User: A loop proline, with a nanobody tryptophan resting against it, marks this site on a KTSC domain-containing protein from Methanomicrobiales.

The target: MNMVWDRHVSNGIRELGYDVETHTLAVVFPGKKTVLHAPVPYELYASLFHSYNPERVYRETIKDKIPVVTAR

The starting nanobody: EVQLVESGGGLVQPGRSLTLSCAASGFTVSDYWMGWYRQAPGKQRELVAAIYLDVEIYADSVKGRFTISRDNAKNSIYLQMNSLRPEDTALYYCARIEVGGYYPTGSVWGQGTQVTVSS

Folding the sequences together gives this model.
């Protein structure tokens, strides 16, 4: 798994990571909680990355819609 | 020429186990997200489990009970279903999942194999 990280995300998300090979999105929230989702298509990740409100896009399009990765 | 064929369904008692198999032809399963979906009468088709490379995902309702696996030599995927419950009763489908759009979608489907969990 080879994540590309953006650590300057704001508005309720601290960091985003994305692995283009496995279509795995990592979302790091305040308090250092990390959630992994897959499969997240690149275009969905890009819409989150470019959003003025990443937390809202996450809640509306990814949370509870794309499964959390079961790597423990 | 692209085809998925499911097998292994049947009638079992609650608490028992089944293994579903899905053999692919016309493409290599390890090149794609592959998954198991199920559809109970009157319900929408739902994802049960999926696998690609070293990543596995499961629906919350089956975590800890079901295990997806892939055998590249046999070009097949499997679903080990343990501790079966009546609510697991459904037609189970194998699918190739496309991730090139905005949402993951099944692009190749099998005909399904029935699993019935009943006393």
């Amino acid at each position: 798994m080879n994540m590309v990280w953006d650590r300057h995300v704001s508005n309720g998300i601290r960091e985003l990571g994305y692995d283009v090979e496995t279509h795995t999105l990592a979302v790091v929230f305040p308090g250092k909680k990390t959630v992994l989702h897959a499969p997240v298509p690149y275009e969905l990740y890009a819409s989150l990355f470019h959003s003025y409100n990443p937390e809202r896009v996450y809640r509306e399009t990814i949370k509870d819609k794309i499964p959390v990765v079961t790597a423990r | 020429e692209v085809q998925l064929v499911e097998s292994g369904g049947g009638l079992v008692q609650p608490g028992r186990s089944l293994t579903l198999s899905c053999a692919a032809s016309g493409f290599t399963v390890s090149d794609y997200w592959m998954g198991w979906y199920r559809q109970a009468p009157g319900k929408q088709r739902e994802l049960v489990a999926a696998i690609y490379l070293d990543v596995e995902i499961y629906a919350d309702s089956v975590k800890g009970r079901f295990t997806i696996s892939r055998d590249n030599a046999k070009n097949s995927i499997y679903l080990q279903m343990n501790s079966l419950r009546p609510e697991d009763t459904a037609l189970y489908y194998c699918a190739r999942i496309e991730v090139g759009g905005y949402y993951p979608t099944g692009s190749v489907w099998g005909q399904g194999t029935q699993v019935t969990v009943s006393s």

How do they meet?

Advisor: Every structure and binding outcome here is computed rather than measured. Numbering runs sequentially along each chain, without an antibody scheme. That proline is target Pro39, touched by binder Trp33 in CDR1 and by Val99 and Pro104 in CDR3. The binder's CDR2 lies alongside target Pro67 to Thr70.

User: Would I57T be a gain or a loss for binding to the target?

Advisor: A large predicted gain, making this variant the running best. In CDR2, Ile57 lies against target Ala38, Pro67 and Val69. Threonine keeps those neighbours, adds Val68 and hydrogen-bonds to the Ala38 backbone. Binder Tyr58 gains a backbone hydrogen bond with target Val68, binder Trp33 settles against target His23, and binder Tyr103 bonds to the backbone of target Thr61. The smaller side chain may let the two chains sit closer.

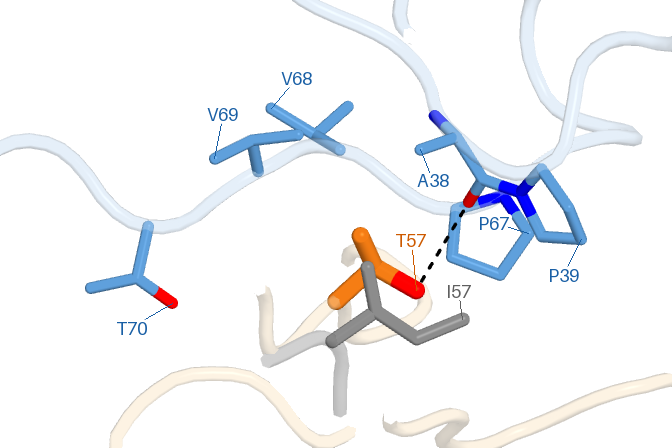
I57T, with the old side chain gray, the new one orange, and target residues including Ala38, Pro67, Val68 and Val69 blue. Only one of the repeated predictions is pictured each time, with dashes for its possible hydrogen bonds; the text goes by what most predictions agree on, which may be fewer bonds.

User: Does Y52H leave binding unchanged?

Advisor: No, predicted binding goes down. Tyr52 in CDR2 only grazes target Glu21 and His23, and the smaller histidine reaches just Glu21. Binder Tyr103 also loses target Ile66. Such light contacts do not clearly explain the drop.

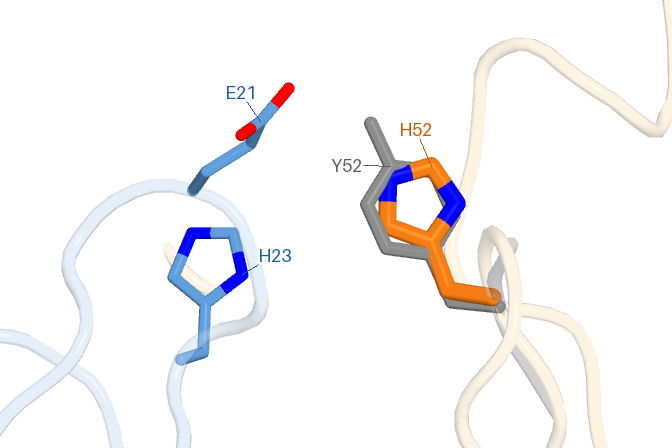
Y52H beside target Glu21 and His23.

User: Explain whether L53A/P104H gains or loses affinity compared with the running best.

Advisor: It loses a great deal of predicted affinity. Alanine at CDR2 position 53 gives up leucine's faint contact with target Glu21 and Thr22. Binder Pro104 nestles among target Pro39, Pro41 and Ile66, whereas histidine misses Pro41. Binder Val99 picks up that proline, but binder Tyr103 loses target Leu44, Thr61 and Ile66. A polar ring may suit this nonpolar patch poorly, though either swap could contribute.

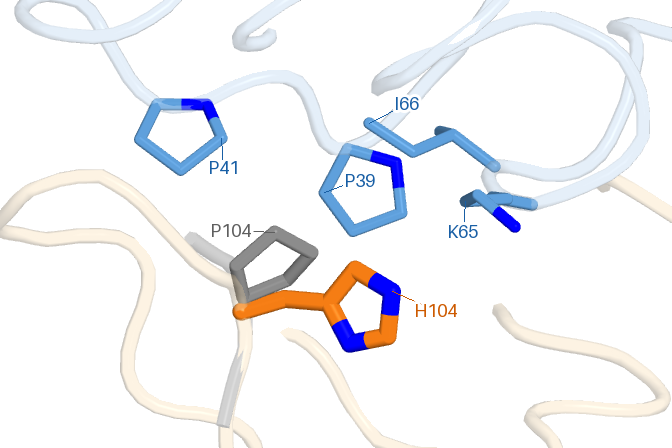
P104H with target Pro39, Pro41, Lys65 and Ile66.

User: Would P104W alone be a gain or a loss?

Advisor: A large loss, as modelled. Tryptophan touches both target prolines and hydrogen-bonds to the Pro39 backbone, but loses Ile66. Binder Tyr52 and Leu53 gain contact with target Thr22, while binder Thr57 and Tyr58 lose target Val68 and binder Trp33 loses its packing against target His23. The bulky ring probably shifts the whole interface, at a cost the new bond cannot repay.

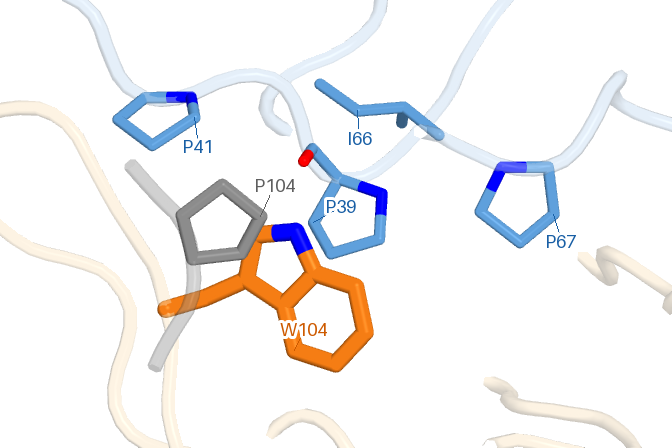
P104W with target Pro39, Pro41, Ile66 and Pro67.

User: Is binding unchanged by G101N?

Advisor: No, it is predicted to fall. Gly101 in CDR3 brushes target Pro41 and Glu43, and asparagine adds only a light touch on Leu44. Binder Val99 gains target Pro41, but packing is lost between binder Trp33 and target His23, and between binder Tyr103 and target Ile66. Glycine may allow a loop shape that a side chain disfavors.

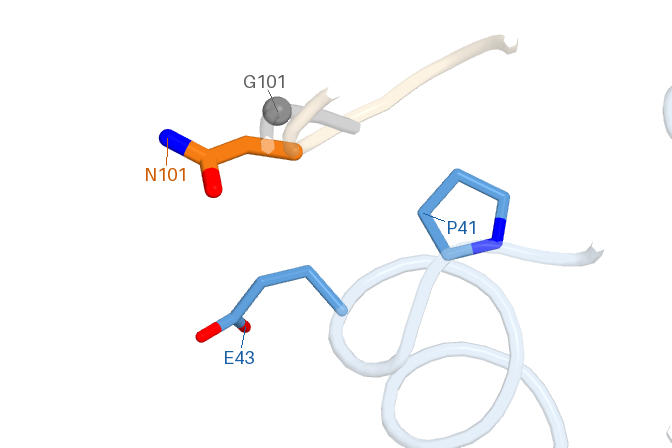
G101N near target Pro41 and Glu43.

User: Does I97L/G101A gain or lose affinity against the running best?

Advisor: It loses heavily in the prediction. Both CDR3 positions keep their faint contacts, 97 with target Pro39 and 101 with target Pro41 and Glu43. Around them, binder Trp33, Tyr102 and Pro104 lose packing against target His23, Glu43 and Ile66 respectively, while binder Val99 and Tyr103 gain target Pro41 and Lys65. This suggests a reshaped loop, without showing which swap is responsible.

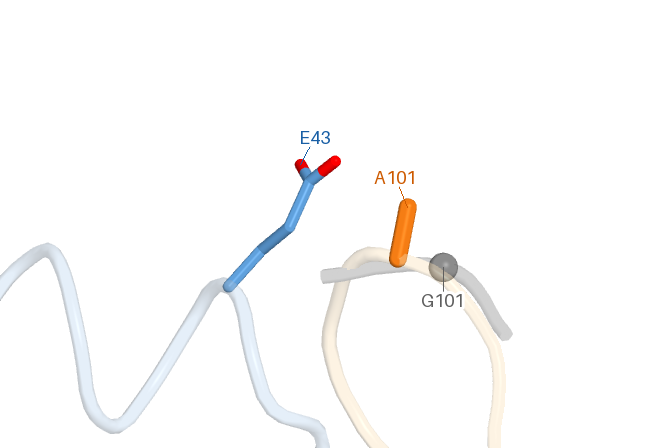
G101A near target Glu43.

User: Would T57A/G106P be a gain or a loss?

Advisor: A predicted gain, and both swaps carry forward into the running best. Binder Ala57 still touches target Pro67 and Val69 but gives up Val68 and Ala38, including the hydrogen bond. Binder Tyr103 loses target Ile66 and its bond to target Thr61. CDR3 position 106 has no lasting target contact before or after, so the contacts do not explain the gain. Proline restricts the backbone and might steady the loop, but neither swap is tested alone.

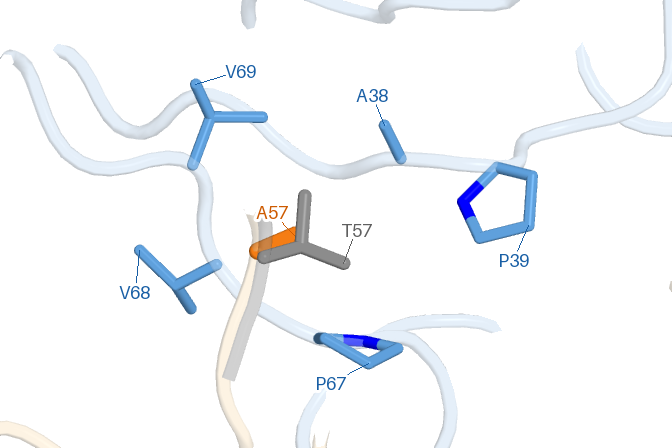
T57A with target Ala38, Pro67, Val68 and Val69.

User: Does E98D leave binding unchanged?

Advisor: Yes, predicted binding is about the same, so the running best keeps Glu98. Neither acidic side chain at this CDR3 position holds onto the target. Binder Tyr103 regains target Ile66 and its bond to target Thr61, while binder Pro104 loses target Pro39, changes that may offset each other.

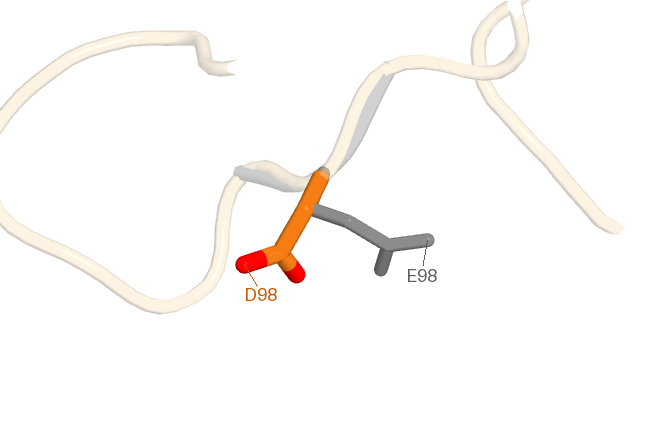
E98D, with no target residue close enough to be drawn.

User: Explain whether Y58F/P104W gains or loses affinity.

Advisor: Its computed affinity drops sharply. Tyr58 in CDR2 pairs its backbone with target Val68 and leans on target Thr70; phenylalanine keeps neither contact. Binder Trp104 bonds to the backbone of target Pro39 but loses Pro41 and Ile66. Binder Trp33, Leu47 and Ala57 also lose packing. Since P104W is already costly alone, the loss cannot be pinned on tyrosine's missing hydroxyl.

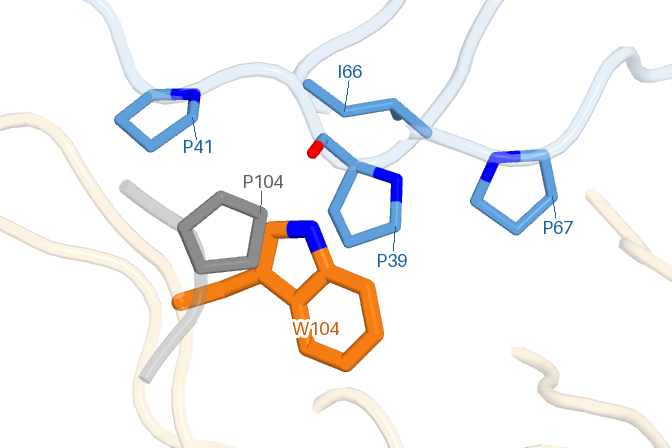
P104W among target Pro39, Pro41, Ile66 and Pro67.

User: Would Y103R be a gain or a loss?

Advisor: Neither one, by prediction, and the swap is not kept. Tyr103 in CDR3 rests on target Thr61, while arginine merely skims target Pro41. Trading an aromatic ring for a flexible, charged chain with so little effect suggests that the Thr61 contact contributes little.

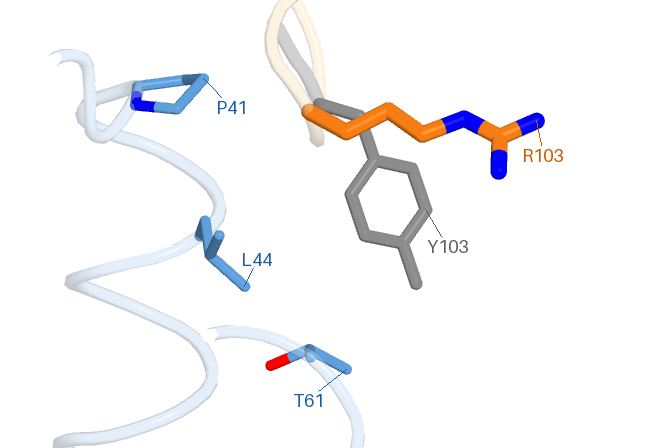
Y103R with target Pro41, Leu44 and Thr61.

User: Does L53F/I97A leave binding as it is?

Advisor: No, modelled binding goes down steeply. Binder position 53 trades target Glu21 for Thr22, and binder Ala97 loses isoleucine's slight touch on target Pro39. Binder Glu56 and Tyr58 lose their backbone hydrogen bonds to target Thr70 and Val68, and binder Ala57 leaves target Val69. The larger ring or the lost bulk in CDR3 may pull CDR2 out of alignment.

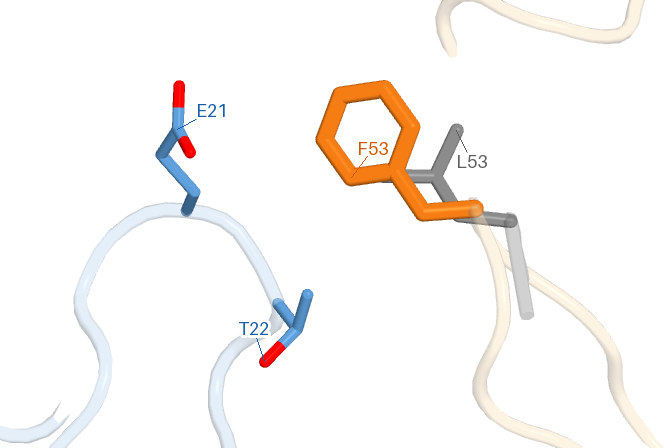
L53F beside target Glu21 and Thr22.

User: Compared with the running best, does Y52I/P104M gain or lose affinity?

Advisor: It is expected to lose a lot. Binder Ile52 sits against target Thr22, which tyrosine only grazes. Binder Met104 keeps target Pro39 but loses Pro41 and Ile66. Binder Gly101 gains a backbone bond with target Glu43, yet binder Trp33 and Tyr103 lose packing against target His23 and Thr61. A flexible chain may replace proline's compact ring poorly, although Y52I could share the cost.

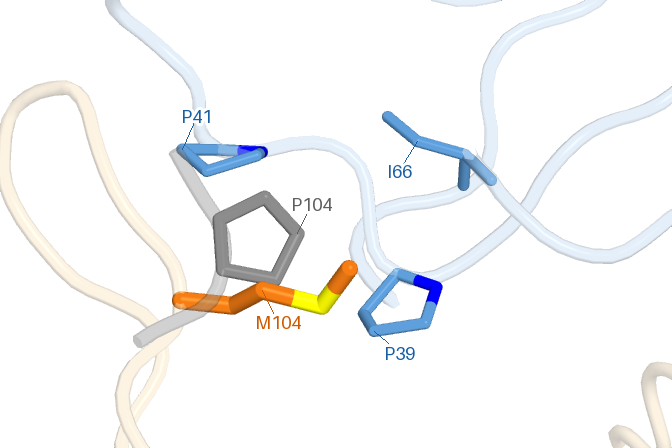
P104M with target Pro39, Pro41 and Ile66.

User: Would V55K/G101Y be a gain or a loss?

Advisor: A predicted loss. Val55 in CDR2 spans target Thr22 and Val69, and lysine keeps only Thr22. Binder Tyr101 meets target Glu43 more fully than glycine does, while binder Tyr103 loses target Thr61. The cost could come from the missing nonpolar contact, the loss of glycine's flexibility, or both.

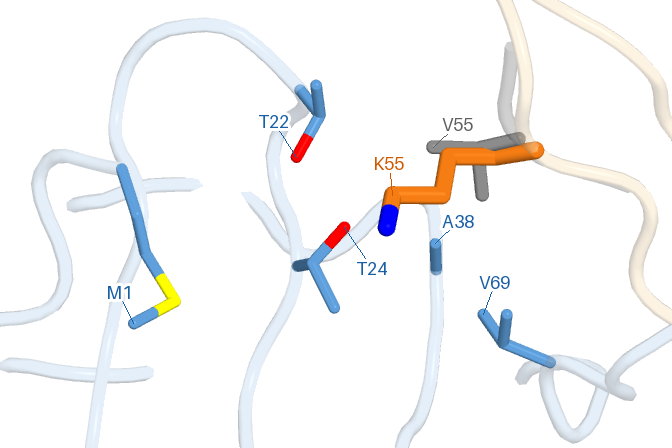
V55K with target Thr22, Thr24, Ala38 and Val69.

User: Does Y102K leave binding unchanged?

Advisor: Yes, essentially unchanged in the prediction, so tyrosine stays. Tyr102 in CDR3 lies on target helix residues Glu43, Leu44 and Ser47, hydrogen-bonding to the serine. Lysine keeps the first two and loses Ser47. Its long chain and positive charge near the glutamate may compensate, or the serine bond may simply matter little.

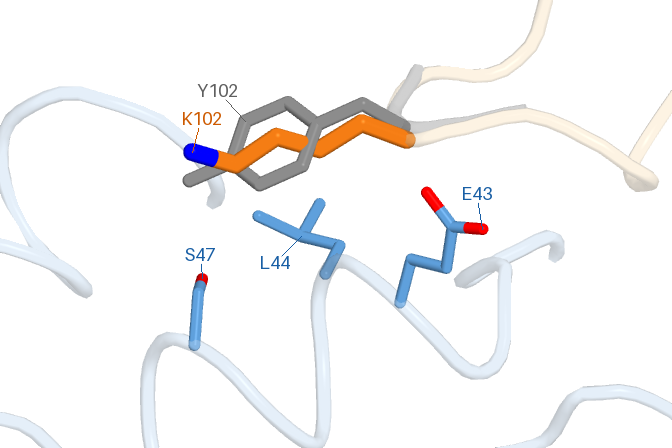
Y102K beside target Glu43, Leu44 and Ser47.

User: Explain whether A59V/Y102H gains or loses affinity.

Advisor: Neither; predicted affinity is conserved, and the running best stands. Valine at CDR2 position 59 firms up alanine's light contact with target Pro67, while binder His102 keeps only target Glu43. The swaps may cancel, or both positions may be tolerant.

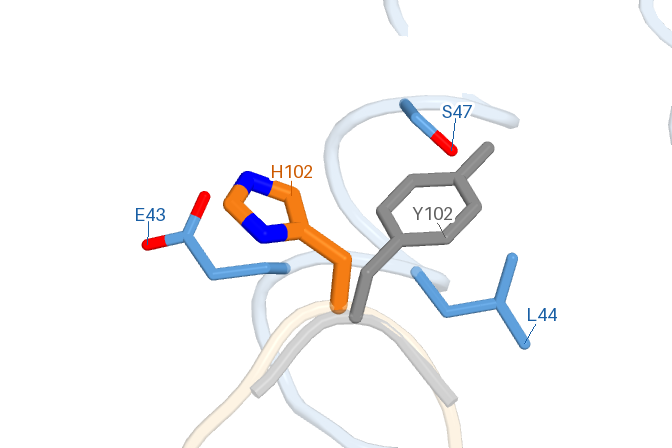
Y102H beside target Glu43, Leu44 and Ser47.

User: Would E56I/Y103V be a gain or a loss?

Advisor: Neither one, as computed, and neither swap is kept. Binder position 56 bonds to target Thr70 through its backbone, which isoleucine does just as glutamate does. Binder Val103 gives up target Thr61 and only brushes Pro41, again suggesting that the tyrosine there is dispensable.

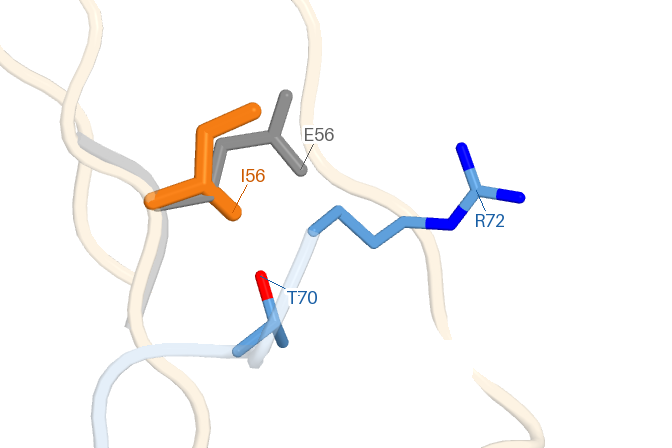
E56I near target Thr70 and Arg72.

User: Is binding unchanged with V55I?

Advisor: Yes, predicted binding holds level, so valine remains. Both branched, nonpolar side chains touch target Thr22 and Val69, and isoleucine's extra carbon finds no new partner.

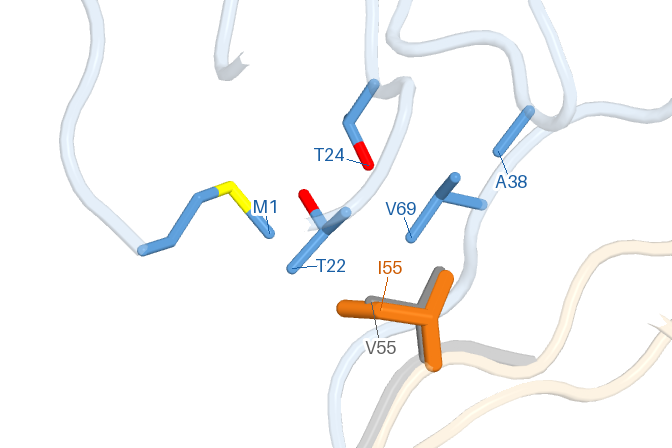
V55I with target Thr22, Thr24, Ala38 and Val69.

User: Does A57S gain or lose affinity against the running best?

Advisor: Neither; modelled affinity is about the same, and alanine stays. Serine keeps target Pro67 and Val69, adds Val68 and restores the hydrogen bond to the target's Ala38 backbone. That bond brings no clear benefit, so small size probably matters more here than a hydroxyl.

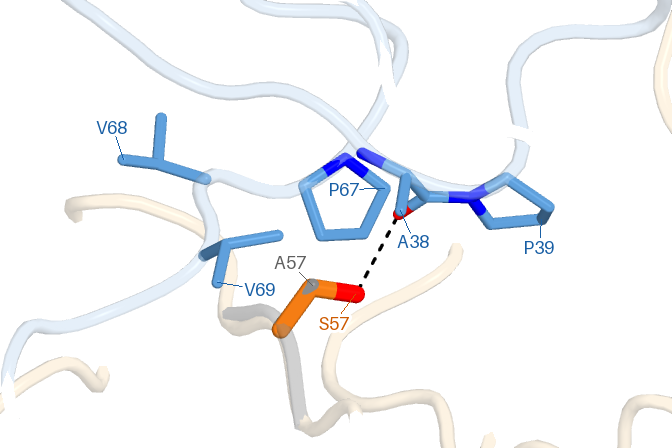
A57S with target Ala38, Pro67, Val68 and Val69.

User: Which variant ranks highest overall?

Advisor: The one carrying I57A/G106P relative to the starting nanobody, with far better predicted binding than the start.

Its sequence: EVQLVESGGGLVQPGRSLTLSCAASGFTVSDYWMGWYRQAPGKQRELVAAIYLDVEAYADSVKGRFTISRDNAKNSIYLQMNSLRPEDTALYYCARIEVGGYYPTPSVWGQGTQVTVSS

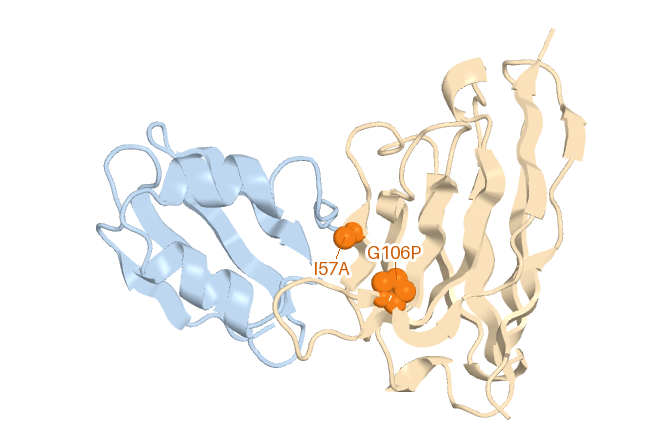
The whole final complex, with the target pale blue, the binder pale orange, and the side chains changed by I57A/G106P as orange spheres.

User: What does this target want from a binder?

Advisor: The predictions favor a CDR2 that lies close against the target, with the backbones of binder positions 56 and 58 bonded to target Thr70 and Val68. Between them, binder position 57 does best with a small side chain such as alanine or serine. Valine or isoleucine at binder position 55 covers target Thr22 and Val69.

Binder Trp33 and Val99 cover target His23 and Pro39, though no variant tests them. In CDR3, the predictions favor Pro104 against target Pro39, Pro41 and Ile66, along with glycine at 101. Binder Pro106 belongs to the best variant, but its separate effect is unknown. Binder positions 98, 102 and 103, and the side chain at 56, tolerate the swaps tried.

The predictions disfavor isoleucine at binder position 57, histidine at 52, added side chains at 101 and bulky replacements at 104. Swaps at binder Leu53 and Ile97 appear only in losing pairs, so keeping both is the cautious choice. Overall, close fit seems to count for more here than an extra side-chain hydrogen bond.